Tuning an antibody Fv against a bacterial UPF0235 protein

The target is ENG29_02130, a bacterial protein of the UPF0235 family, and the sequence used here may cover just one domain of it.

Target sequence: MAEVNVRVYPGSAIGSIKEATDTIIRIAIKEQAREGKANRALISFLSKALSIPKSRITIVRGNKSRDKVIRIEALRIEEIINRLNKKMKP

The binder is a 229-residue antibody Fv, made of a heavy variable domain (VH) and a light one (VL).

Starting design: VH: QVQLKESGPGLVAPSQSLSITCTVSGFSLSGLIANWVRQPPEKGLEWLGMISLLGRTKYNSALKSRLSITKDNSKSQVFLKMNSLQTDDTARYYCAMNTLSPYFEYWGQGTLVTVSA VL: NIMMTQSPSSLAVSAGEKVTMSCKSSQSLSIYGGDEYALAWYQQKPGQSPKLLIYWASTRASGVPDRFTGSGSGTDFTLTINSVQTEDLAVYYCHQYKGGHTFGGGTKLEIK

This is the structural model for those sequences.
Amino acid sequence: MAEVNVRVYPGSAIGSIKEATDTIIRIAIKEQAREGKANRALISFLSKALSIPKSRITIVRGNKSRDKVIRIEALRIEEIINRLNKKMKP
Amino acid sequence: QVQLKESGPGLVAPSQSLSITCTVSGFSLSGLIANWVRQPPEKGLEWLGMISLLGRTKYNSALKSRLSITKDNSKSQVFLKMNSLQTDDTARYYCAMNTLSPYFEYWGQGTLVTVSA
Amino acid sequence: NIMMTQSPSSLAVSAGEKVTMSCKSSQSLSIYGGDEYALAWYQQKPGQSPKLLIYWASTRASGVPDRFTGSGSGTDFTLTINSVQTEDLAVYYCHQYKGGHTFGGGTKLEIK
């Protein structure tokens, strides 16, 4: 189980991983930041990028903020960063 | 409630080394980026360095040759070592941490270190 | 090597008055060439540790009263306290985190 810091950029043209390091993870999502839609889109994005079920991904802090703490079950932080980096390019 | 507590020597002689421990409670240190910041008496704040989630370090370039930051996630402890102390190293030393982006959300109360003959 | 300059170094106001203090950086704090700026403000009350007030130039930290407002862009940033309370007696520091970490010299706020 790992908790990671994520800065979210809602309303972007394309969902993408802008940065994935052990100091910051930056993710753009297409959904606008309203009524929890950005949060659901973020969980779906991470589920696909990490190849894990949505049920293993929880926003534990920052539900109404672009700066979020995300709990990810069954993956260590190093694995999370490695999988995100593989999805960044190309 | 995340709490940070620094423990240090108080008084140190010139040319000696400083060792300070920051103990974290209420949150897993493995999810925190840890920073050290000092404040000389009645002066401003100076960032010293940091240790990332995976143990990579960065230091203030002016002080880099004298600093070492390590951590032990299993003990929830972060360590600062500073060599070759002089009287102008007298300061309150803080650990400061973040779980979100590089601004410092959590601060300890600091420990005063006095460098005096 | 981003330098941070705060002004004034100190000021005194009466409770209820509006206070404005300045923070200037030697380089733009824009992130990714956009409208997001790597700047935070901290409050340090006498005998206490710094407390985060504002991050990303204008975002208020949790639990910080609405009277605290951060603004600015590029190299010029402002912290405003719309109606100063007696408990706002403190030194206020700005902090850049675009390249390394640098704090301003602080602005000391006194209440008459």

This starting design does not sit anywhere convincingly: its position on the target is too uncertain for contacts to be assigned. Every structure and every effect on binding described here is computed, with nothing measured at the bench. Each candidate adds one mutation to the current lead, the best design so far, and is compared with it. Residues are numbered sequentially along each chain rather than by an antibody convention. Binder residues carry a VH or VL label, and the rest belong to the target.

1. We begin with glutamine in place of VH Leu53, in CDR-H2, where the leucine has no known partner. The mutation is predicted to impair binding, so the starting design stays. The candidate also lacks a reliable placement, which leaves no contacts to explain the result.

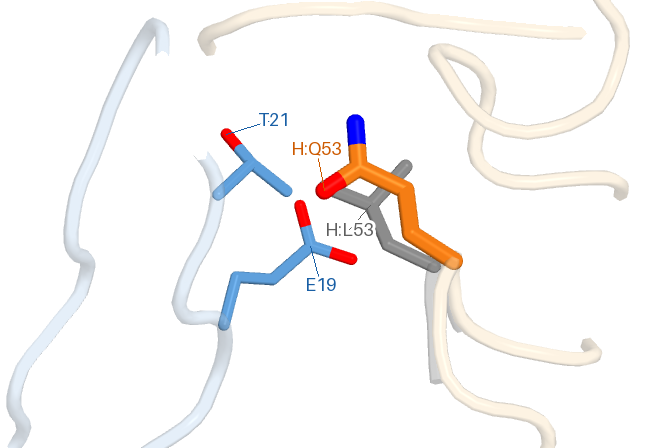
Glutamine in place of VH Leu53 near target Glu19 and Thr21, with the earlier binder overlaid; in the close-ups the old side chain is gray, the new one orange and target residues blue. Each close-up shows one of several predicted models, with close polar atoms joined by dashes; the description keeps to bonds found in a majority of the models.

2. Next door comes glutamine in place of VH Leu54, whose contacts are equally unknown. The modelled interaction gets weaker, and the leucine is kept. The Fv's position remains uncertain. Swapping a hydrophobic side chain for a polar amide may remove useful surface, but that is only a guess.

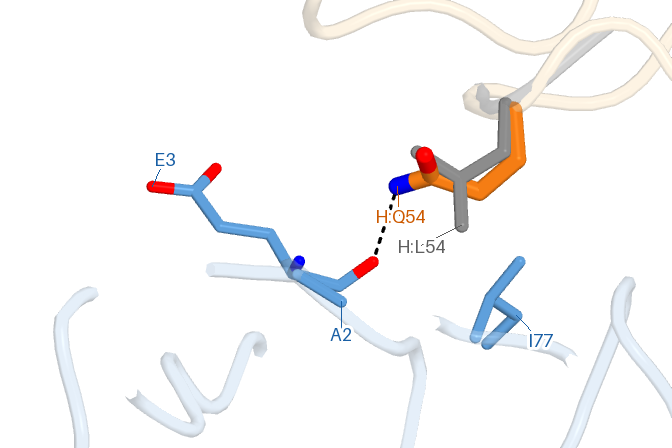
Glutamine in place of VH Leu54, with the earlier binder overlaid and target Ala2, Glu3 and Ile77 drawn.

3. This candidate has aspartate in place of VL Glu36, a CDR-L1 residue with no assignable contacts. It is predicted to improve binding and becomes the current lead. The Fv now settles into a definite position, where VL Asp36 forms salt bridges with Arg7 and Arg66 and both hydrogen-bonds to and rests against Tyr9. Aspartate has the same charge as glutamate on a side chain one carbon shorter. A plausible reading is that this basic patch suits a carboxylate held close to the loop, with less flexibility to lose on binding.

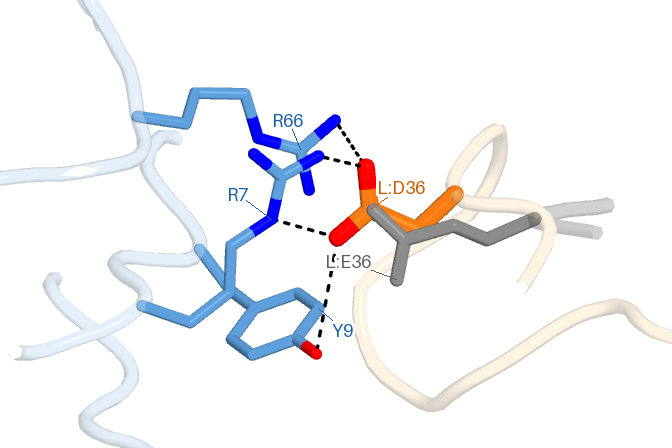
Aspartate in place of VL Glu36, with target Arg7, Tyr9 and Arg66.

4. In the same loop, serine goes in place of VL Gly33, which makes no consistent contact with the target. The mutation is predicted to be tolerated, with no real gain, and the lead is unchanged. The serine finds no partner either, so its hydroxyl appears to have nothing to offer here.

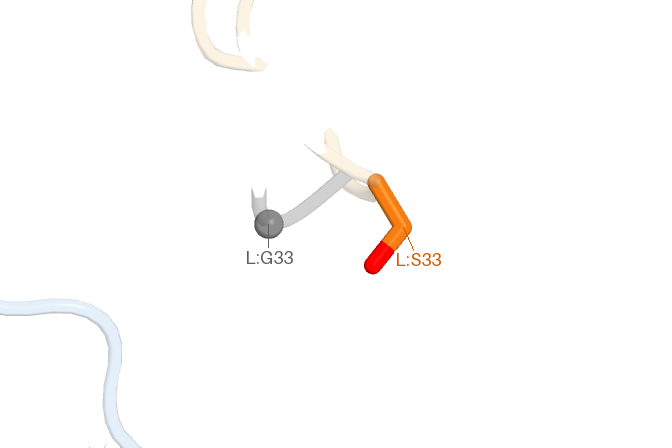
Serine in place of VL Gly33, with the earlier binder overlaid and no target residue near enough to draw.

5. Now we have aspartate in place of VL Tyr55, a framework residue just before CDR-L2 that only grazes Asp67. Predicted binding stays about level, and the tyrosine remains. The new carboxylate lies near Asp67, bringing two negative charges together. That would normally be unfavorable, but any cost seems small or is offset elsewhere.

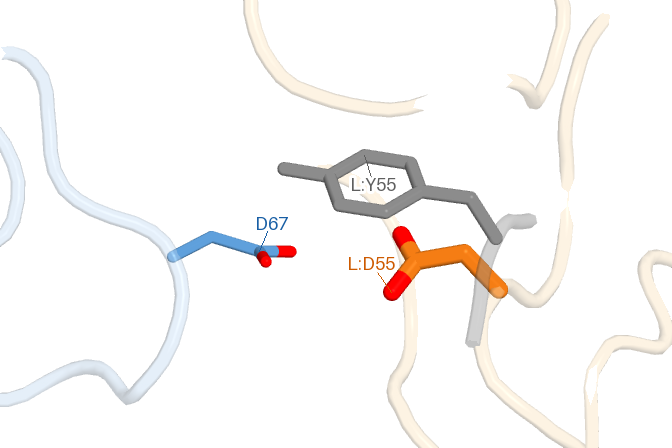
Aspartate in place of VL Tyr55, with target Asp67.

6. Back in CDR-H2, lysine goes in place of VH Leu54. In the current lead, this leucine lies against Asp22 and Glu78, and its backbone hydrogen-bonds to Asp22. The mutation is predicted to be severely damaging and is dropped. The Fv loses its well-defined position altogether. A positive charge looks attractive beside two acids, but the leucine probably helps by fitting against their nonpolar stems, a job that a flexible, charged lysine may do poorly.

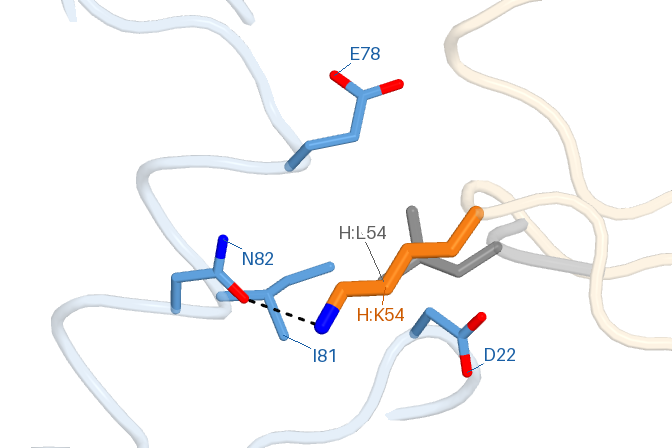
Lysine in place of VH Leu54, with target Asp22, Glu78, Ile81 and Asn82.

7. CDR-H1 receives serine in place of VH Gly31, which has no stable contact with the target. The modelled interaction is essentially unchanged, so the glycine stays. The serine brushes Glu3 and Ile77, and elsewhere VH Arg56 picks up a salt bridge with Asp22. Neither translates into a predicted advantage, a reminder that a new contact need not mean a better design.

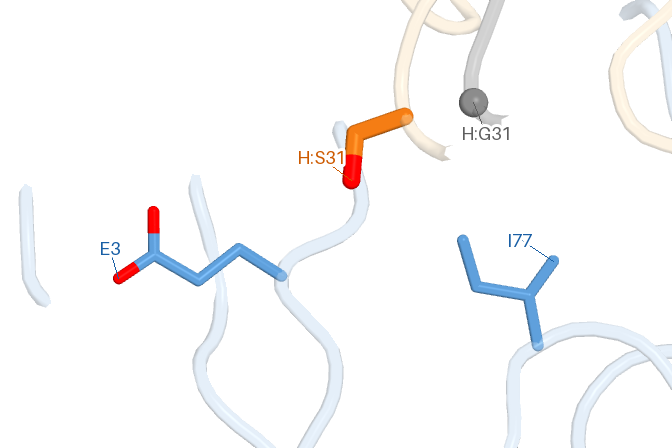
Serine in place of VH Gly31, with target Glu3 and Ile77.

8. Glutamine in place of VH Leu54 returns, this time in a lead where the leucine leans on Asp22 and Glu78 and makes its backbone hydrogen bond to Asp22. The modelled interaction gets much weaker, and the lead stands. As with lysine, the binder can no longer be placed reliably. Since a neutral polar residue and a charged one both fare badly, the likely common cause is the loss of leucine's branched, hydrophobic shape.

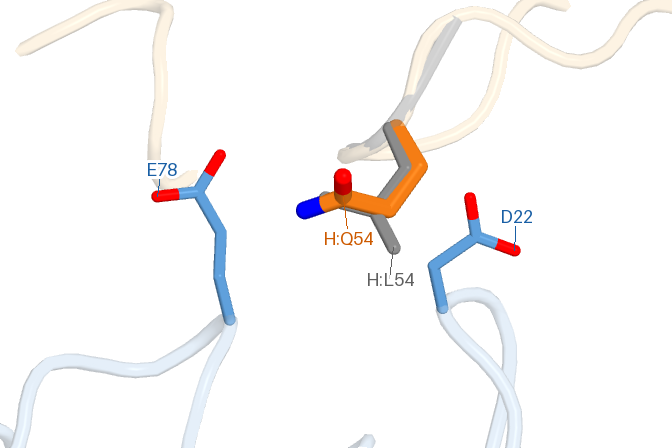
Glutamine in place of VH Leu54, overlaid on the earlier complex, with target Asp22 and Glu78.

9. Here phenylalanine goes in place of VL Tyr32, a CDR-L1 residue that rests against Lys18. This is predicted to impair binding sharply, and the tyrosine is retained. The candidate has no dependable position on the target. Only a hydroxyl has been removed, and it makes no hydrogen bond to the target in this lead, so the contacts do not account for so large an effect.

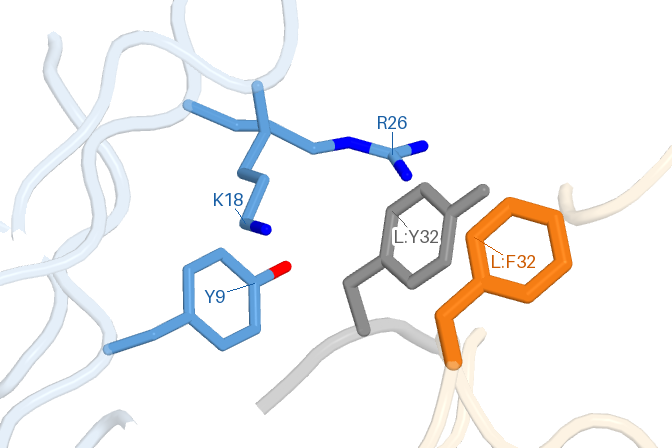
Phenylalanine in place of VL Tyr32, overlaid on the earlier complex, with target Tyr9, Lys18 and Arg26.

10. The next mutation is alanine in place of VH Gly55, which makes glancing contact with Asp22 from CDR-H2. It is predicted to be neutral and is not carried forward. The alanine has no lasting contact with the target, suggesting that the loop can accept a methyl group here but has no use for it.

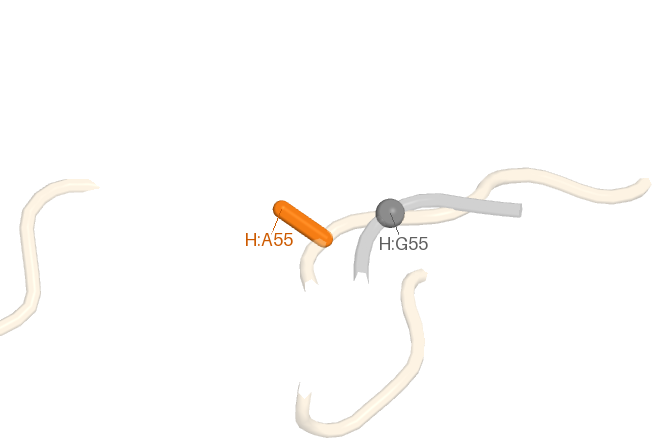
Alanine in place of VH Gly55, with no target residue close enough to show.

11. In CDR-H3, tyrosine goes in place of VH Leu100, which nestles against Asp22, Thr23, Ile24 and Ile25, where a target loop runs into a strand. The mutation is predicted to be damaging, so the leucine stays. The modelled placement becomes uncertain. Leucine suits these largely aliphatic surroundings, and a longer, rigid ring with a polar tip probably fits them less well.

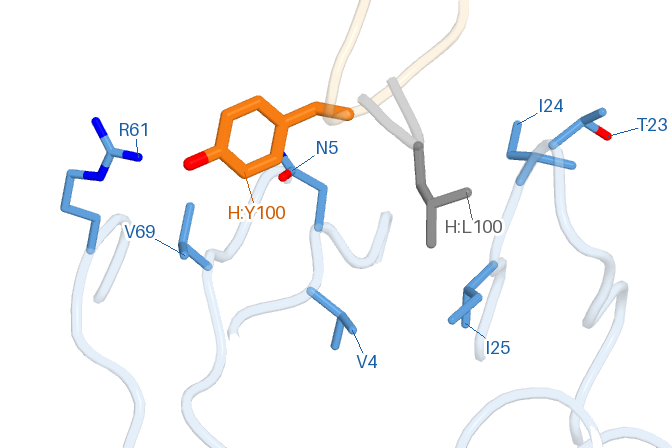
Tyrosine in place of VH Leu100, overlaid on the earlier complex, with target residues including Thr23, Ile24 and Ile25.

12. One position earlier, leucine goes in place of VH Thr99, which hydrogen-bonds to Asn5. The modelled interaction gets much stronger, and this candidate takes over as the current lead. The leucine gives up that hydrogen bond and settles against Val69, on one of the target's strands. Further along CDR-H3, VH Tyr103 gains a hydrogen bond to Asp67 and VH Glu105 a salt bridge with Arg61, while VH Pro102 loses its contact with Ile24. The larger hydrophobic side chain seems to cover the valine and reseat the loop, so the benefit may extend well beyond the mutated residue.

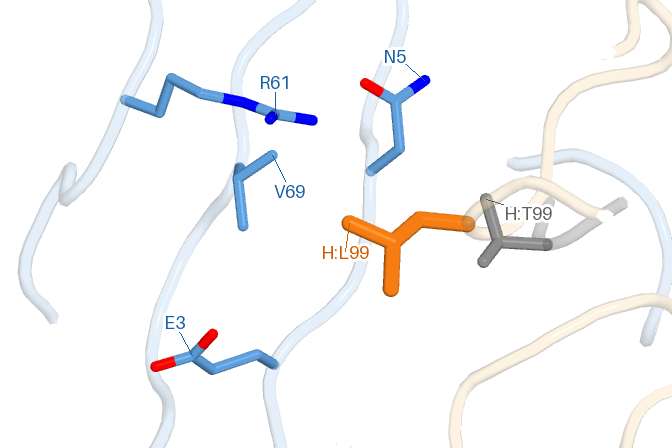
Leucine in place of VH Thr99, with target Glu3, Asn5, Arg61 and Val69.

13. At the base of that loop comes serine in place of VH Asn98, which does not consistently touch the target. Predicted binding hardly moves, and the asparagine is kept. The serine stays clear of the target too, so this exchange of small polar residues apparently leaves the interface alone.

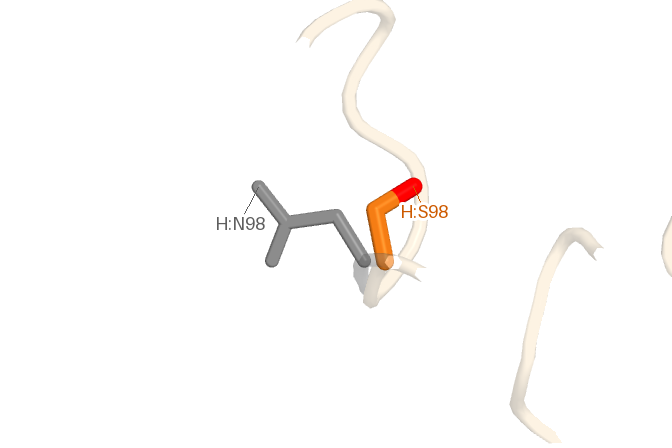
Serine in place of VH Asn98, with no target residue within drawing distance.

14. This candidate puts proline in place of VL Tyr32. In the current lead, the tyrosine hydrogen-bonds to Glu19 and lies against Arg26. The mutation is predicted to be advantageous and joins the lead. The Glu19 bond goes, but the backbone of VL Pro32 hydrogen-bonds to Arg26, and that of VL Gly33 to Lys18. Proline restricts the backbone and may hold CDR-L1 in a shape that presents carbonyl oxygens to these basic residues. Phenylalanine, tested in an earlier lead, offers no such restraint. Loop shape may therefore matter more here than an aromatic ring.

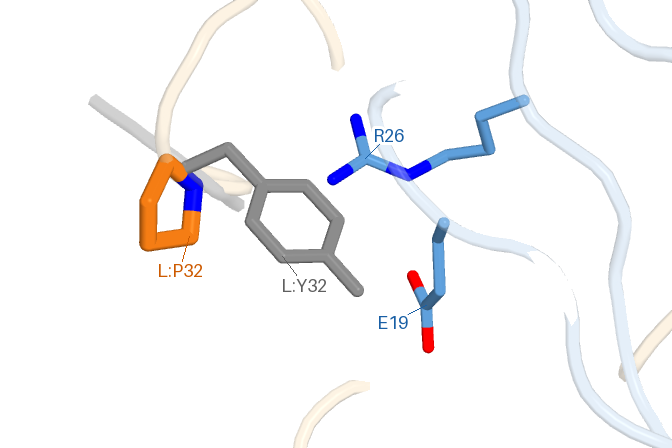
Proline in place of VL Tyr32, with target Glu19 and Arg26.

15. In CDR-H3, isoleucine goes in place of VH Ser101, which hydrogen-bonds to Asn5 and shares a backbone-to-backbone hydrogen bond with Thr23. Binding is predicted to suffer heavily, and the serine stays. The isoleucine presses against Asn5 and Arg7 but keeps neither bond. VH Leu99 gains contact with Asn5, while VL Trp56 comes away from Ile24. A bulky, branched side chain probably pushes the loop out of a close polar fit, and the added nonpolar contact does not compensate.

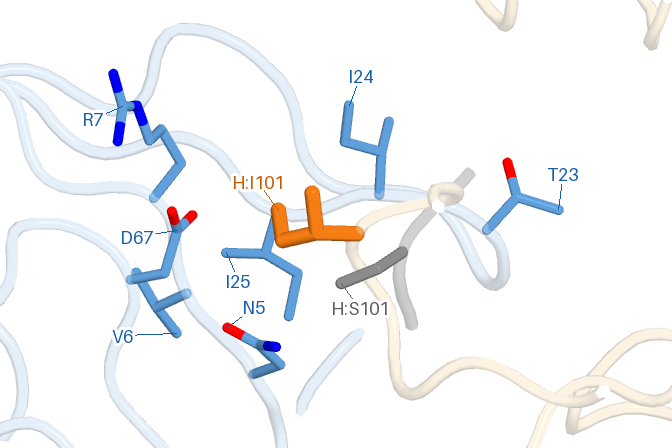
Isoleucine in place of VH Ser101, with target residues including Asn5, Arg7, Thr23 and Ile24.

16. Serine in place of VH Gly31 comes up again, now that the glycine lightly touches Ile77. It is predicted to be tolerated without benefit, and the lead does not change. As before, the serine skims Glu3 and Ile77, which suggests a position on the rim of the interface.

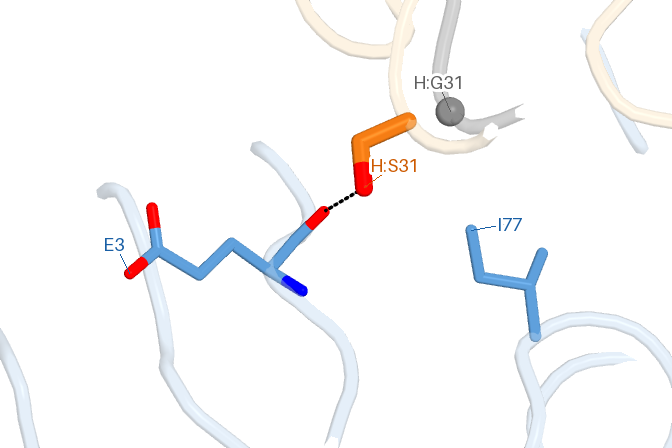
Serine in place of VH Gly31, shown beside target Glu3 and Ile77.

17. Aspartate in place of VL Tyr55 also comes up again, with the tyrosine now lying firmly against Asp67. This time the mutation is predicted to improve binding, and it is carried forward. The aspartate still sits near the like charge of Asp67, so its own contacts do not explain the gain. Elsewhere, VL Ile31 comes to rest on Arg26, and VL Asp35 moves against Tyr9 and trades a salt bridge with Arg66 for one with Lys18. VL Gly33 loses its bond to Lys18, and VH Leu100 its contact with Ile24. Removing the ring may let the light chain settle differently, an effect that seems to depend on the mutations made since candidate 5.

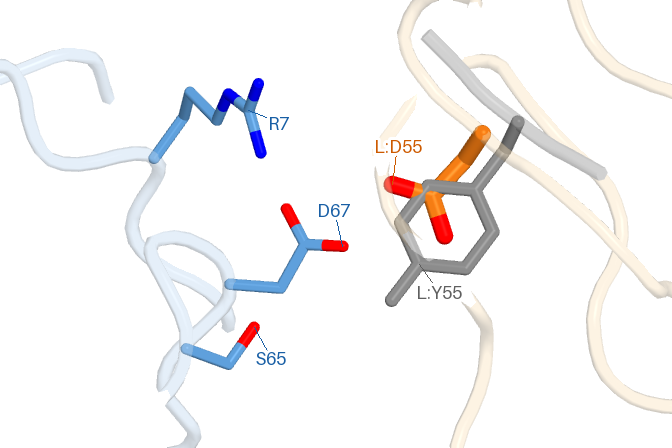
Aspartate in place of VL Tyr55, with target Arg7, Ser65 and Asp67.

18. In CDR-L1, methionine goes in place of VL Asp35, which rests on Tyr9 and forms salt bridges with Lys18 and Arg26. The modelled interaction is about as strong as before, and the aspartate is kept. The methionine loses those contacts and merely grazes Arg66. The contacts leave this indifference unexplained, although exposed salt bridges often contribute little because water competes for the charges.

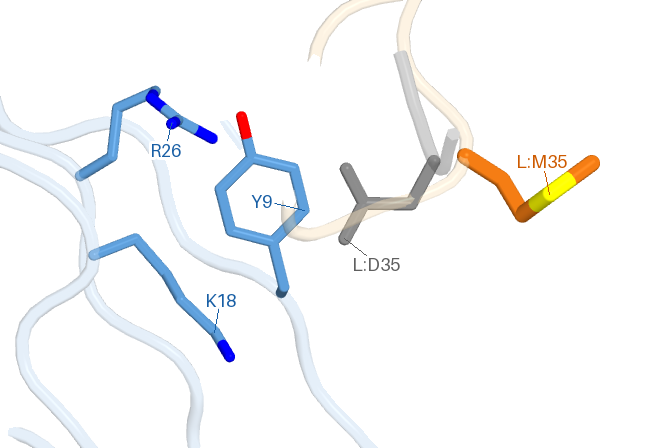
Methionine in place of VL Asp35, with target Tyr9, Lys18 and Arg26.

The best design overall is candidate 17, which carries leucine in place of VH Thr99, proline in place of VL Tyr32, and aspartate in place of both VL Glu36 and VL Tyr55. It is predicted to bind far better than the starting design, and its modelled interface is well defined.

Final design: VH: QVQLKESGPGLVAPSQSLSITCTVSGFSLSGLIANWVRQPPEKGLEWLGMISLLGRTKYNSALKSRLSITKDNSKSQVFLKMNSLQTDDTARYYCAMNLLSPYFEYWGQGTLVTVSA VL: NIMMTQSPSSLAVSAGEKVTMSCKSSQSLSIPGGDDYALAWYQQKPGQSPKLLIDWASTRASGVPDRFTGSGSGTDFTLTINSVQTEDLAVYYCHQYKGGHTFGGGTKLEIK

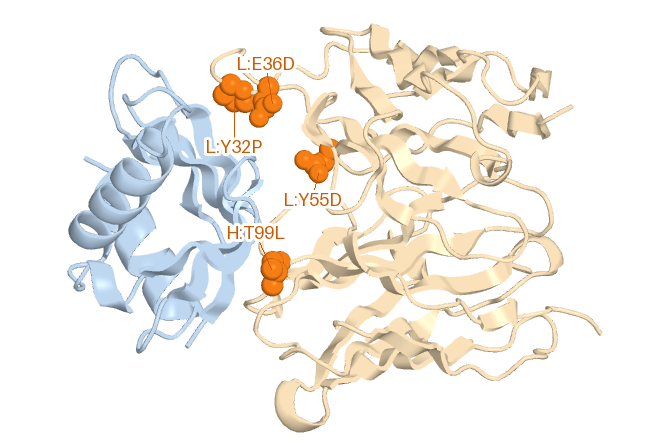
The whole final complex, with the target pale blue, the binder pale orange and the side chains that differ from the start shown as orange spheres.

So what does this target want? The predictions favor a CDR-H3 that combines aliphatic side chains with a close polar fit. Leucine at VH 99 covers Asn5 and Val69, leucine at VH 100 lies against Val4, Asp22, Thr23 and Ile25, and a small serine at VH 101 bonds to Asn5 and the Thr23 backbone. In CDR-H2, they favor leucine at VH 54, despite its acidic neighbors Asp22 and Glu78. More tentatively, they favor leucine at VH 53, which ends up against Ile77. VH Tyr103, VH Glu105 and VH Arg56 add polar links to Asp67, Arg61 and Asp22, though none was tested by mutation.

On the light chain side, where the target is largely basic, the predictions favor a short acid at VL 36 facing Arg7, Tyr9 and Arg66, along with proline at VL 32. Aspartate at VL 55 is favored only in the later lead, probably for indirect reasons. The substitutions tried at VH 31, 55 and 98 and at VL 33 and 35 make little predicted difference. The changes to avoid, on this computed evidence, are polar or charged replacements for the CDR-H2 leucines, tyrosine at VH 100, a bulky hydrophobic residue at VH 101 and phenylalanine at VL 32.